# Fitting a nanobody to the strands of Flavobterium VirB7

A protein surface made of β-strands poses a mixed chemical problem. Its aromatic and aliphatic side chains offer nonpolar area to bury, but among them lie amides, carboxylates and backbone groups that need new partners when they lose their water. The site considered here, on the type IV secretion system putative lipoprotein VirB7 from Flavobacterium, is such a surface. The binder is a nanobody, whose framework carries the loops CDR1, CDR2 and CDR3.

Target sequence: MKKIVLLTLFLLTLTGCSIDDDQPNYSYEVLPIDSYILPQSFTLGQTYEIKLKYKKPSDCHSFQGIYYDKNLNVRTIGIQTTVLESTNCKPLTTEPIEVSFNFYVTNTGSYIFKFYKGEDANGQNIFEEVEIPVTN

Starting nanobody: QVQLVESGGGLVQAGGSLRLSCAASGIDISRFVMAWYRQDPGKQRALVARIPNLDETQYDDSVKGRFTISRDNAKNTVHLQMNSLKPEDTAVYYCNAINFLEKSNYWGQGTQVTVSS

Modelled complex:
């Protein structure tokens, strides 16, 4: 289920002292990763194109980039979108959309990829973790 | 406490340049999507430039080719290089830091940019 209420709170904090009611209102939503392609291992010093797919929930969602957090050997990944706040948004049941980024391997040992998979019933973030070893 | 402190604003003639800086404390900006917004009198804050963690920048169409956002994670600072300034760029400019998954959203107090014709 979408967490529109949480994104609305972000939008309220971003819009501050708005006086002009004619401007469209936007919220932010991180969408789950539907699927991804990773190799079984990385080679140190190589660059890999990491392909991701996500599903666009409505025609009011716009892709705004890959959410990417780097903490030691952990990489947390999601799909950042803006959502136009409108009563005219149509739900979509489209095929998953592909996006990608280039990943340059600089660490030895391994990387842990955490792919955002949505929220549970209590609003806590769910991740799918994949460990990829690095070879020389 | 988290602080974002903007600097580098001021008065400049049309065609000129300014470089805005945002110094962050209390957060590690490498974990944040950093952005510059601007606010015209009587309007909502509007995105000017955004730099996600992967360095793939995004710009409002009105500033593309003239403005450049950059970050220096080692110095915990974000910059906005503003070239070929126009009177319509006159606004208060705000630094923004957001970590969407941790639901953290921080704003600076703003710096005035005034472009005279």

All structures and effects on binding described here come from computation, not experiment. Residues are numbered sequentially along each chain rather than by an antibody scheme. Each design is made from, and compared with, the best one so far, called the working design.

## 1. N53D and N96D

With N53D and N96D, the binder is expected to bind less tightly. Asn53 in CDR2 lies against the target's Tyr68 and hydrogen-bonds to its backbone, while Asn96 in CDR3 has no steady partner. The variant cannot be placed reliably on the target. Aspartate adds a charge and lacks the amide's hydrogen-bond donor, which could matter at either position. The starting nanobody remains the working design.

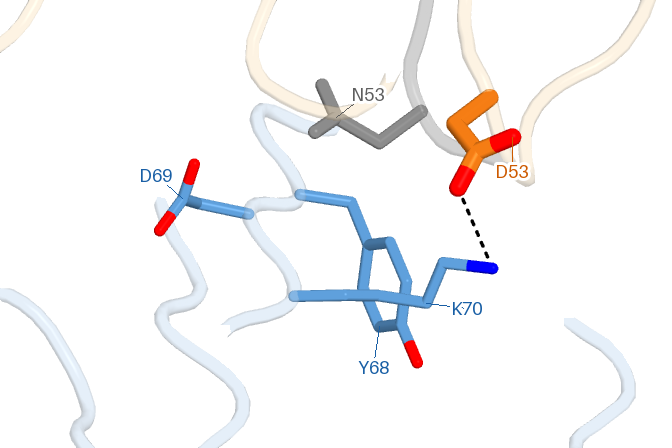
N53D beside target Tyr68, Asp69 and Lys70, with the old side chain in gray, the new one in orange and target residues in blue. The close-ups each come from a single predicted structure, whose polar contacts are dashed; some don't hold up in repeat predictions, and the text doesn't count them.

## 2. N53R and L54A

Under N53R and L54A, the predicted affinity moves downward. Leu54 in CDR2 rests on a hydrophobic patch formed by the target's Ile66, Tyr68 and Phe101. Alanine is probably too short to cover it, and arginine may not reproduce the backbone hydrogen bond of the binder's Asn53. No dependable binding mode emerges, and neither mutation is kept.

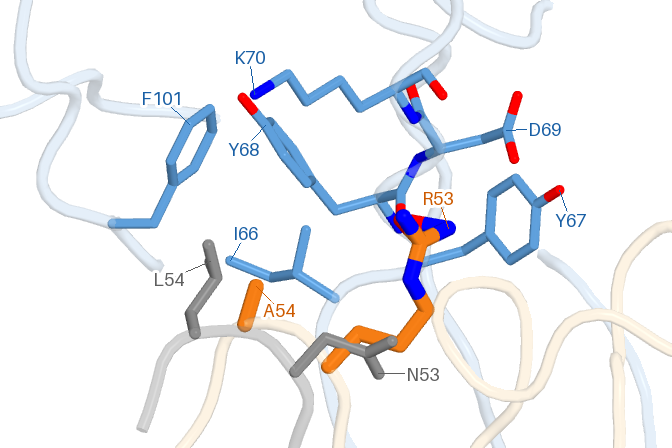
N53R and L54A near target Ile66, Tyr68 and Phe101.

## 3. N99T

The N99T variant probably binds the target worse, according to the prediction. Asn99 in CDR3 only grazes the target's Tyr67, yet with threonine the binder's placement becomes uncertain. So light a contact does not explain the loss, although a β-branched side chain might alter the shape of the loop. Asn99 stays.

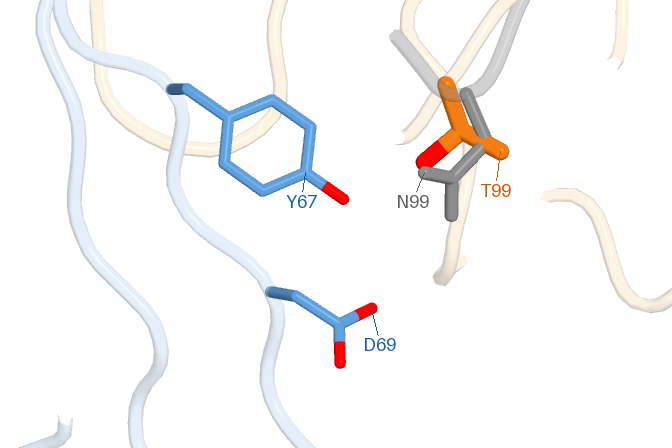
N99T, laid onto the earlier design's pose, with target Tyr67 and Asp69.

## 4. Q58K

The CDR2 mutation Q58K is predicted to strengthen binding greatly. The binder's Gln58 lies against the target's Gln64 and hydrogen-bonds to its backbone, whereas lysine only brushes that residue. The binder shifts, and Arg31 in CDR1, already salt-bridged to the target's Asp69, now also presses against it. Giving up a local hydrogen bond may let the whole interface settle better. The Q58K variant becomes the working design.

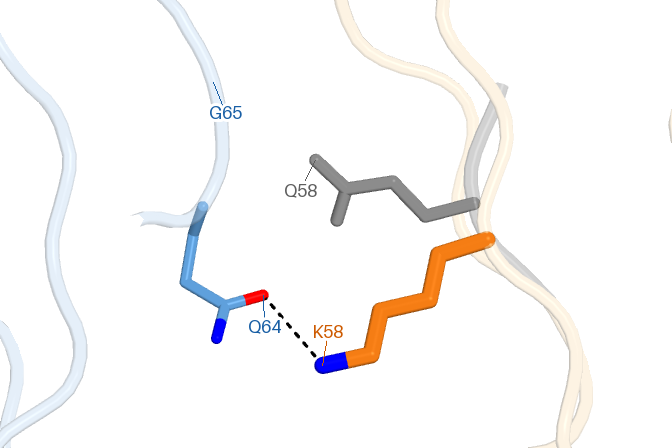
Q58K beside target Gln64 and Gly65.

## 5. I98L

With I98L, the binder is expected to bind far less tightly. Ile98 in CDR3 leans on the target's Tyr28, and the leucine variant finds no well-defined position. The two side chains are isomers, so the likely difficulty is how their branching fits the present surroundings. The mutation is set aside.

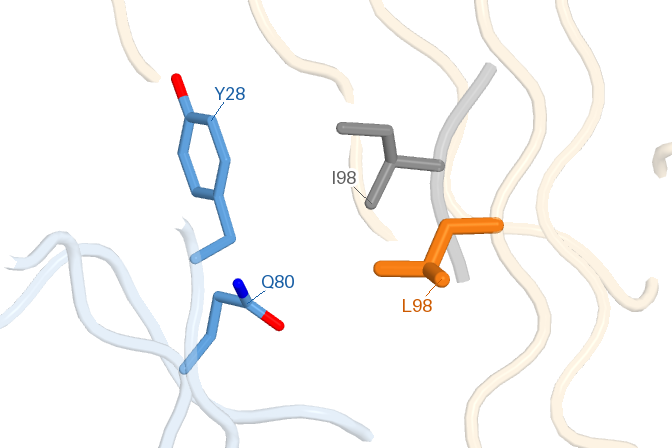
I98L with target Tyr28 and Gln80.

## 6. F100Y

Under F100Y, the computed affinity hardly moves. Phe100 in CDR3 sits against the target's Tyr28 and Gln80, and tyrosine keeps the same partners. The shared ring seems to do the work, with the hydroxyl neither helping nor obstructing. The working design is unchanged.

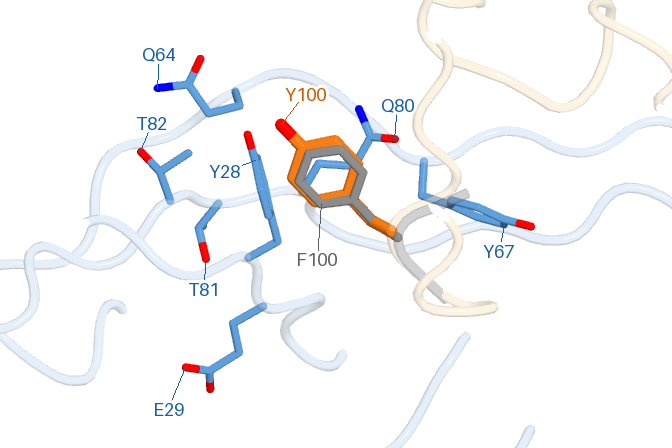
F100Y among target Tyr28, Gln64, Gln80 and Thr81.

## 7. L101E

The L101E variant is predicted to bind the target much worse. Leu101 in CDR3 nestles among the target's Val30, Tyr67, Tyr116 and Phe127. Glutamate would have to shed water to enter this largely nonpolar cluster, with no positive charge among those residues to compensate. That probably explains why no reliable complex is found. Leucine is retained.

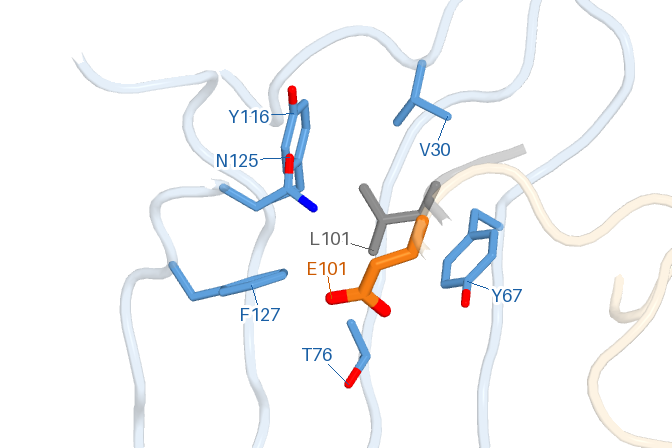
L101E, laid onto the earlier design's pose, with target Val30, Tyr67, Tyr116 and Phe127.

## 8. R31Y, V33P, N53G and I98G

Spread over all three loops, R31Y, V33P, N53G and I98G are predicted to weaken binding severely. In the working design, the binder's Arg31 pairs with target Asp69, while its Val33 skims target Gln80. Its Asn53 and Ile98 hold target Tyr68 and Tyr28, respectively.

Tyrosine removes the positive charge, the glycines remove side chains and loosen the backbone, and proline constrains CDR1. Any of these could account for the variant's uncertain placement, and none is carried forward.

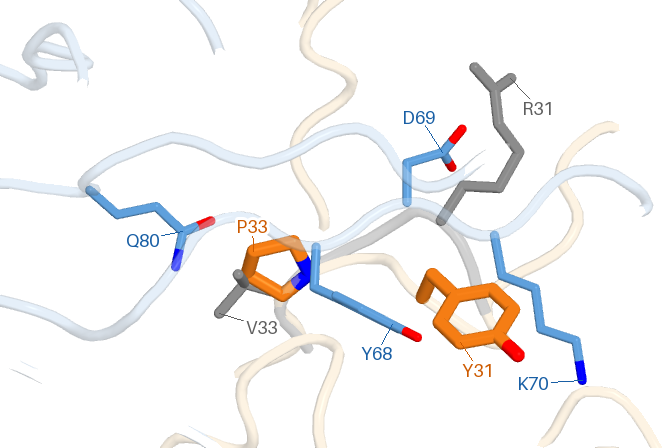
V33P and R31Y, laid onto the earlier design's pose, with target Tyr68, Asp69 and Gln80.

## 9. K58R, N99K, F100V and L101F

With K58R, N99K, F100V and L101F, much looser binding is expected. K58R conserves the charge at a marginal contact, but the other mutations rewrite a closely engaged stretch of CDR3. In the working design, Asn99 lies against the target's Tyr67 and hydrogen-bonds to it, Phe100 covers target Tyr28 and Gln80, and Leu101 occupies the nonpolar cluster.

The variant has no trustworthy binding mode. Loss of the amide, loss of the ring at position 100 and crowding at position 101 are all plausible causes that cannot be separated here. The working design stands.

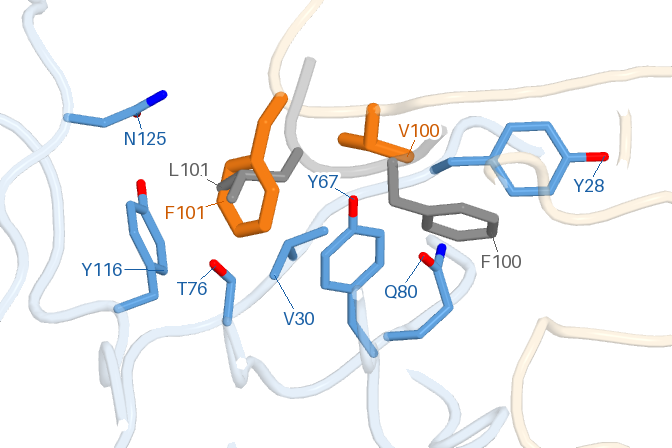
L101F and F100V with target Tyr28, Val30, Tyr67, Gln80 and Tyr116.

## 10. R50I and K103V

Under R50I and K103V, the modelled affinity falls sharply. Arg50 in CDR2 hydrogen-bonds to the target's Gln64, and Lys103 in CDR3 forms a salt bridge with the target's Glu119. Branched hydrocarbons can supply neither interaction, and the variant does not settle convincingly on the site. Both mutations are dropped, with their individual costs unresolved.

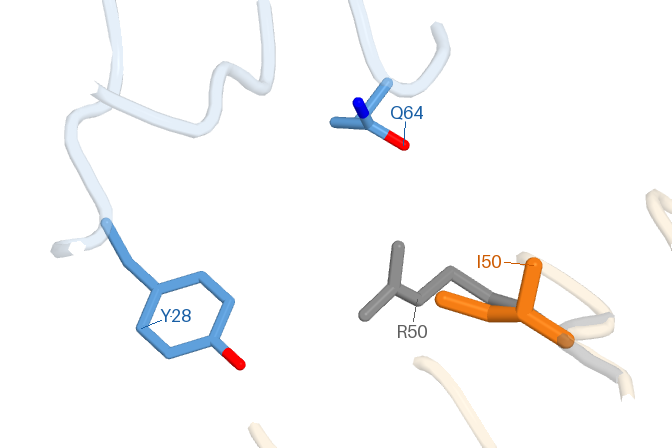
R50I, laid onto the earlier design's pose, with target Tyr28 and Gln64.

## 11. R50L

The R50L variant is computed to bind far worse. Leucine loses arginine's hydrogen bond to the target's Gln64 and scarcely reaches that residue. The binder shifts, so that its Phe100 gains contact with target Tyr67, but its Leu54 leaves target Ile66 and Phe101, and its Arg31 no longer presses against target Asp69. This isolated change suggests that Arg50 helps hold the neighbouring contacts in register. Arginine stays.

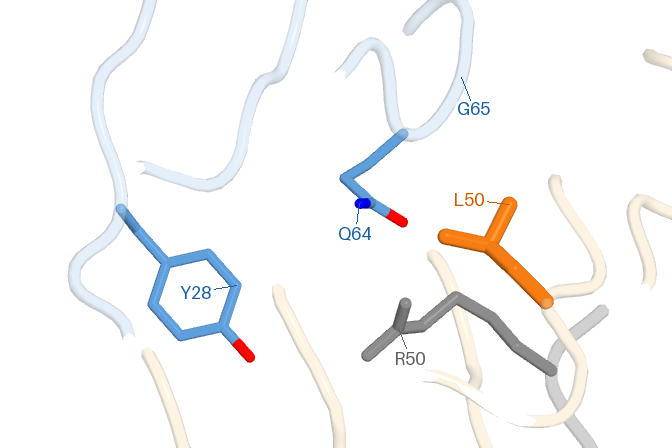
R50L near target Tyr28, Gln64 and Gly65.

## 12. P52D and F100Y

The paired loop mutations P52D and F100Y are predicted to strengthen binding greatly. Pro52 in CDR2 lightly touches the target's Gln64, while aspartate makes similarly faint contact with target Gly65 and Ile66. As the binder shifts, its Tyr100 reaches target Val30 as well as Tyr28 and Gln80, and its Arg50 settles against target Gln64.

F100Y alone makes little difference in design 6, so the gain probably depends on P52D, by itself or together with the tyrosine. Because the aspartate contacts so little, the benefit may come from a reseating of CDR2 once proline is removed. Both mutations enter the working design.

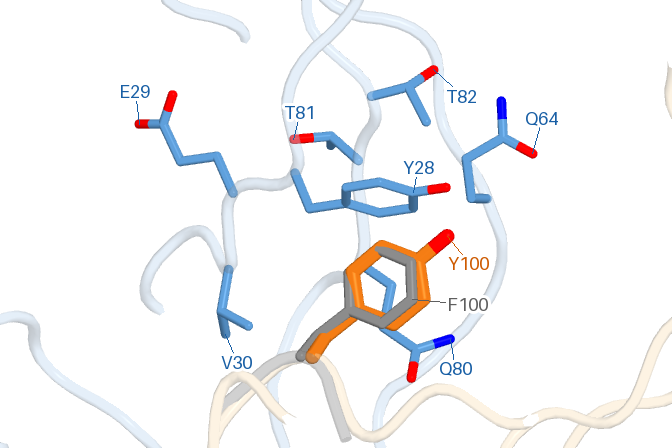
F100Y with target Tyr28, Val30, Gln64 and Gln80.

## 13. N53Q, E56V, I98L and S104L

With N53Q, E56V, I98L and S104L, the binder is expected to bind more tightly. Its Gln53, a methylene longer than asparagine, stays against the target's Tyr68 but exchanges the backbone hydrogen bond for one to target Gln80. Its Leu98 rests on target Tyr28 as isoleucine does. Positions 56 in CDR2 and 104 in CDR3 have no lasting target contact before or after.

The new hydrogen bond may contribute, but no single mutation can take the credit. I98L, very costly in design 5, is accommodated here, which suggests that its effect depends on the surrounding residues and the seating of the binder. All four mutations are carried forward.

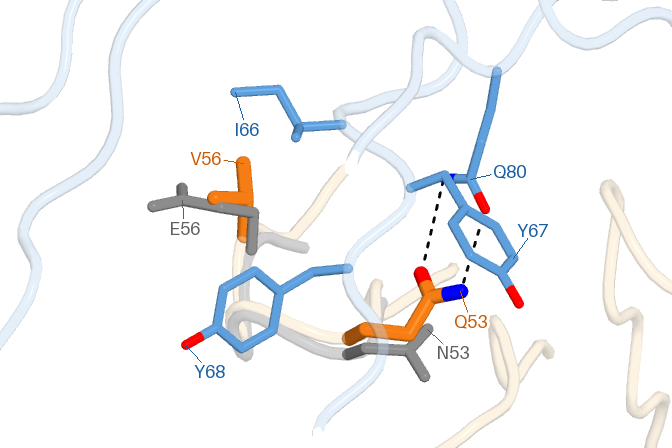
N53Q and E56V with target Ile66, Tyr68 and Gln80.

## 14. Y100F and E102L

Under Y100F and E102L, the predicted affinity stays about level. Either ring at binder position 100 lies against the target's Tyr28, Gln64, Gln80 and Thr81, and nearby position 102 has no steady partner as glutamate or leucine. As in design 6, the hydroxyl appears dispensable. The working design keeps Tyr100 and Glu102.

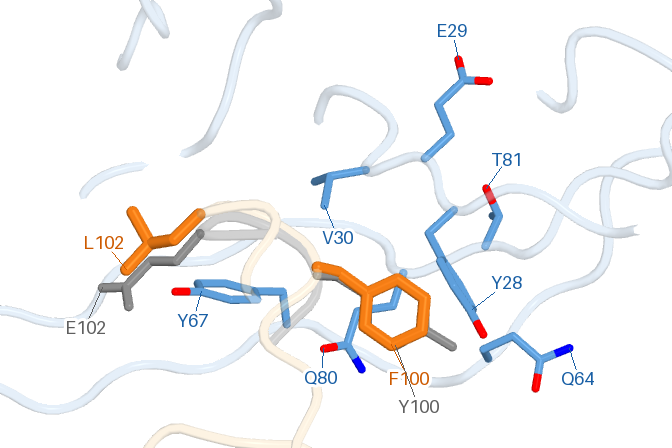
Y100F and E102L with target Tyr28, Gln64, Gln80 and Thr81.

## 15. Q53F, L54F, Y100T and L101W

The variant carrying Q53F, L54F, Y100T and L101W is predicted to bind much worse. Phenylalanine cannot replace the hydrogen bond from the binder's Gln53 to target Gln80, and threonine offers much less surface than the ring of its Tyr100. The binder's Leu54 and Leu101, each fitted to a hydrophobic patch, give way to larger, stiffer aromatics. With no reliable complex to inspect, lost contacts and crowding remain inferences. None of the mutations is kept.

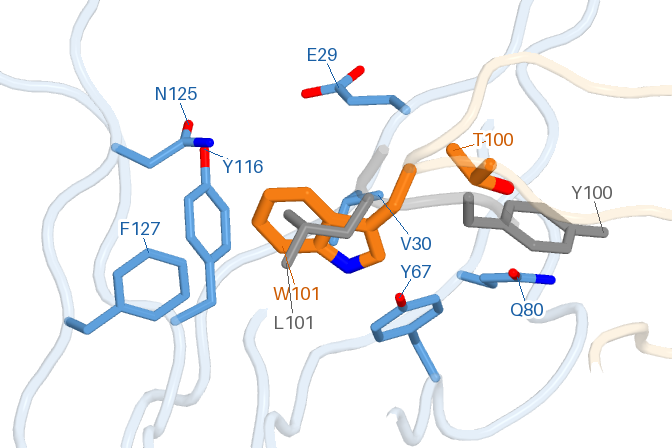
Y100T and L101W with target Val30, Tyr67, Gln80, Tyr116 and Phe127.

## 16. L54Y and L98T

The leucine replacements L54Y and L98T are predicted to weaken binding greatly. The binder adopts a different orientation. Its residue 54 gives up leucine's packing against target Ile66, Tyr68 and Phe101, lying instead along target Gln64, Gly65 and Gln80 and hydrogen-bonding to the backbone of Ile66. Its Thr98 loses the contact with target Tyr28 and finds no steady substitute. The new polar contacts apparently do not repay the lost nonpolar burial, and both mutations are discarded.

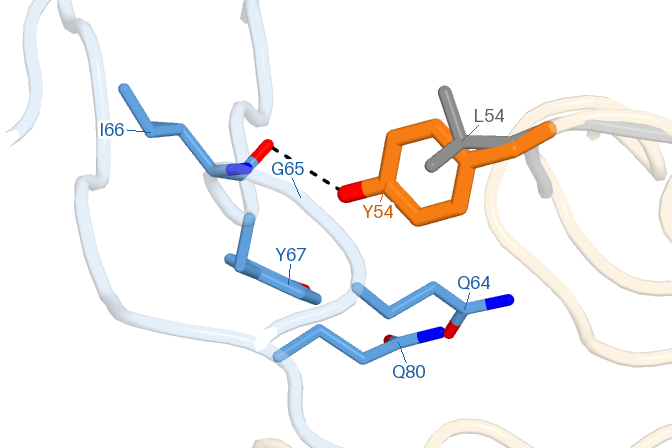
L54Y, with the old binder laid onto the new pose, beside target Gln64, Gly65, Ile66 and Gln80.

## What the target asks of a binder

The best design overall is design 13, which is predicted to bind far more tightly than the starting nanobody and has a confidently modelled interface. It carries P52D, N53Q, E56V, Q58K, I98L, F100Y and S104L.

Final nanobody: QVQLVESGGGLVQAGGSLRLSCAASGIDISRFVMAWYRQDPGKQRALVARIDQLDVTKYDDSVKGRFTISRDNAKNTVHLQMNSLKPEDTAVYYCNALNYLEKLNYWGQGTQVTVSS

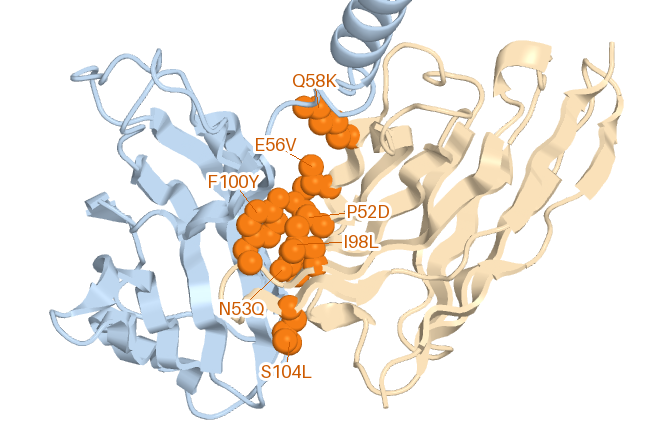
The whole final complex, with the target in pale blue, the binder in pale orange and the side chains that differ from the start as orange spheres.

The predictions favor leucine on each of two hydrophobic patches: binder Leu54 on target Ile66, Tyr68 and Phe101, and binder Leu101 among target Val30, Tyr67, Tyr116 and Phe127. The target's Tyr28 is best covered by an aromatic ring at binder position 100, either phenylalanine or tyrosine, together with an aliphatic residue at 98, where the choice of isoleucine or leucine depends on context.

Around this core they favor matched polar groups, with the binder's Arg31, Arg50, Gln53 and Asn99 meeting the target's Asp69, Gln64, Gln80 and Tyr67, respectively. Lys58 and Asp52 in the binder touch little but accompany the largest predicted gains, perhaps by changing how it sits. Framework Gln44 also rests on target Gln23, while the starting salt bridge from binder Lys103 to target Glu119 is not among the final contacts.

Single mutations argue against a negative charge at binder position 101, a hydrocarbon in place of Arg50 and threonine at 99. Combined mutations argue, less directly, against shrinking or enlarging the core hydrophobic side chains. The favored binder keeps both patches and the target's Tyr28 covered while giving the neighbouring polar groups suitable partners.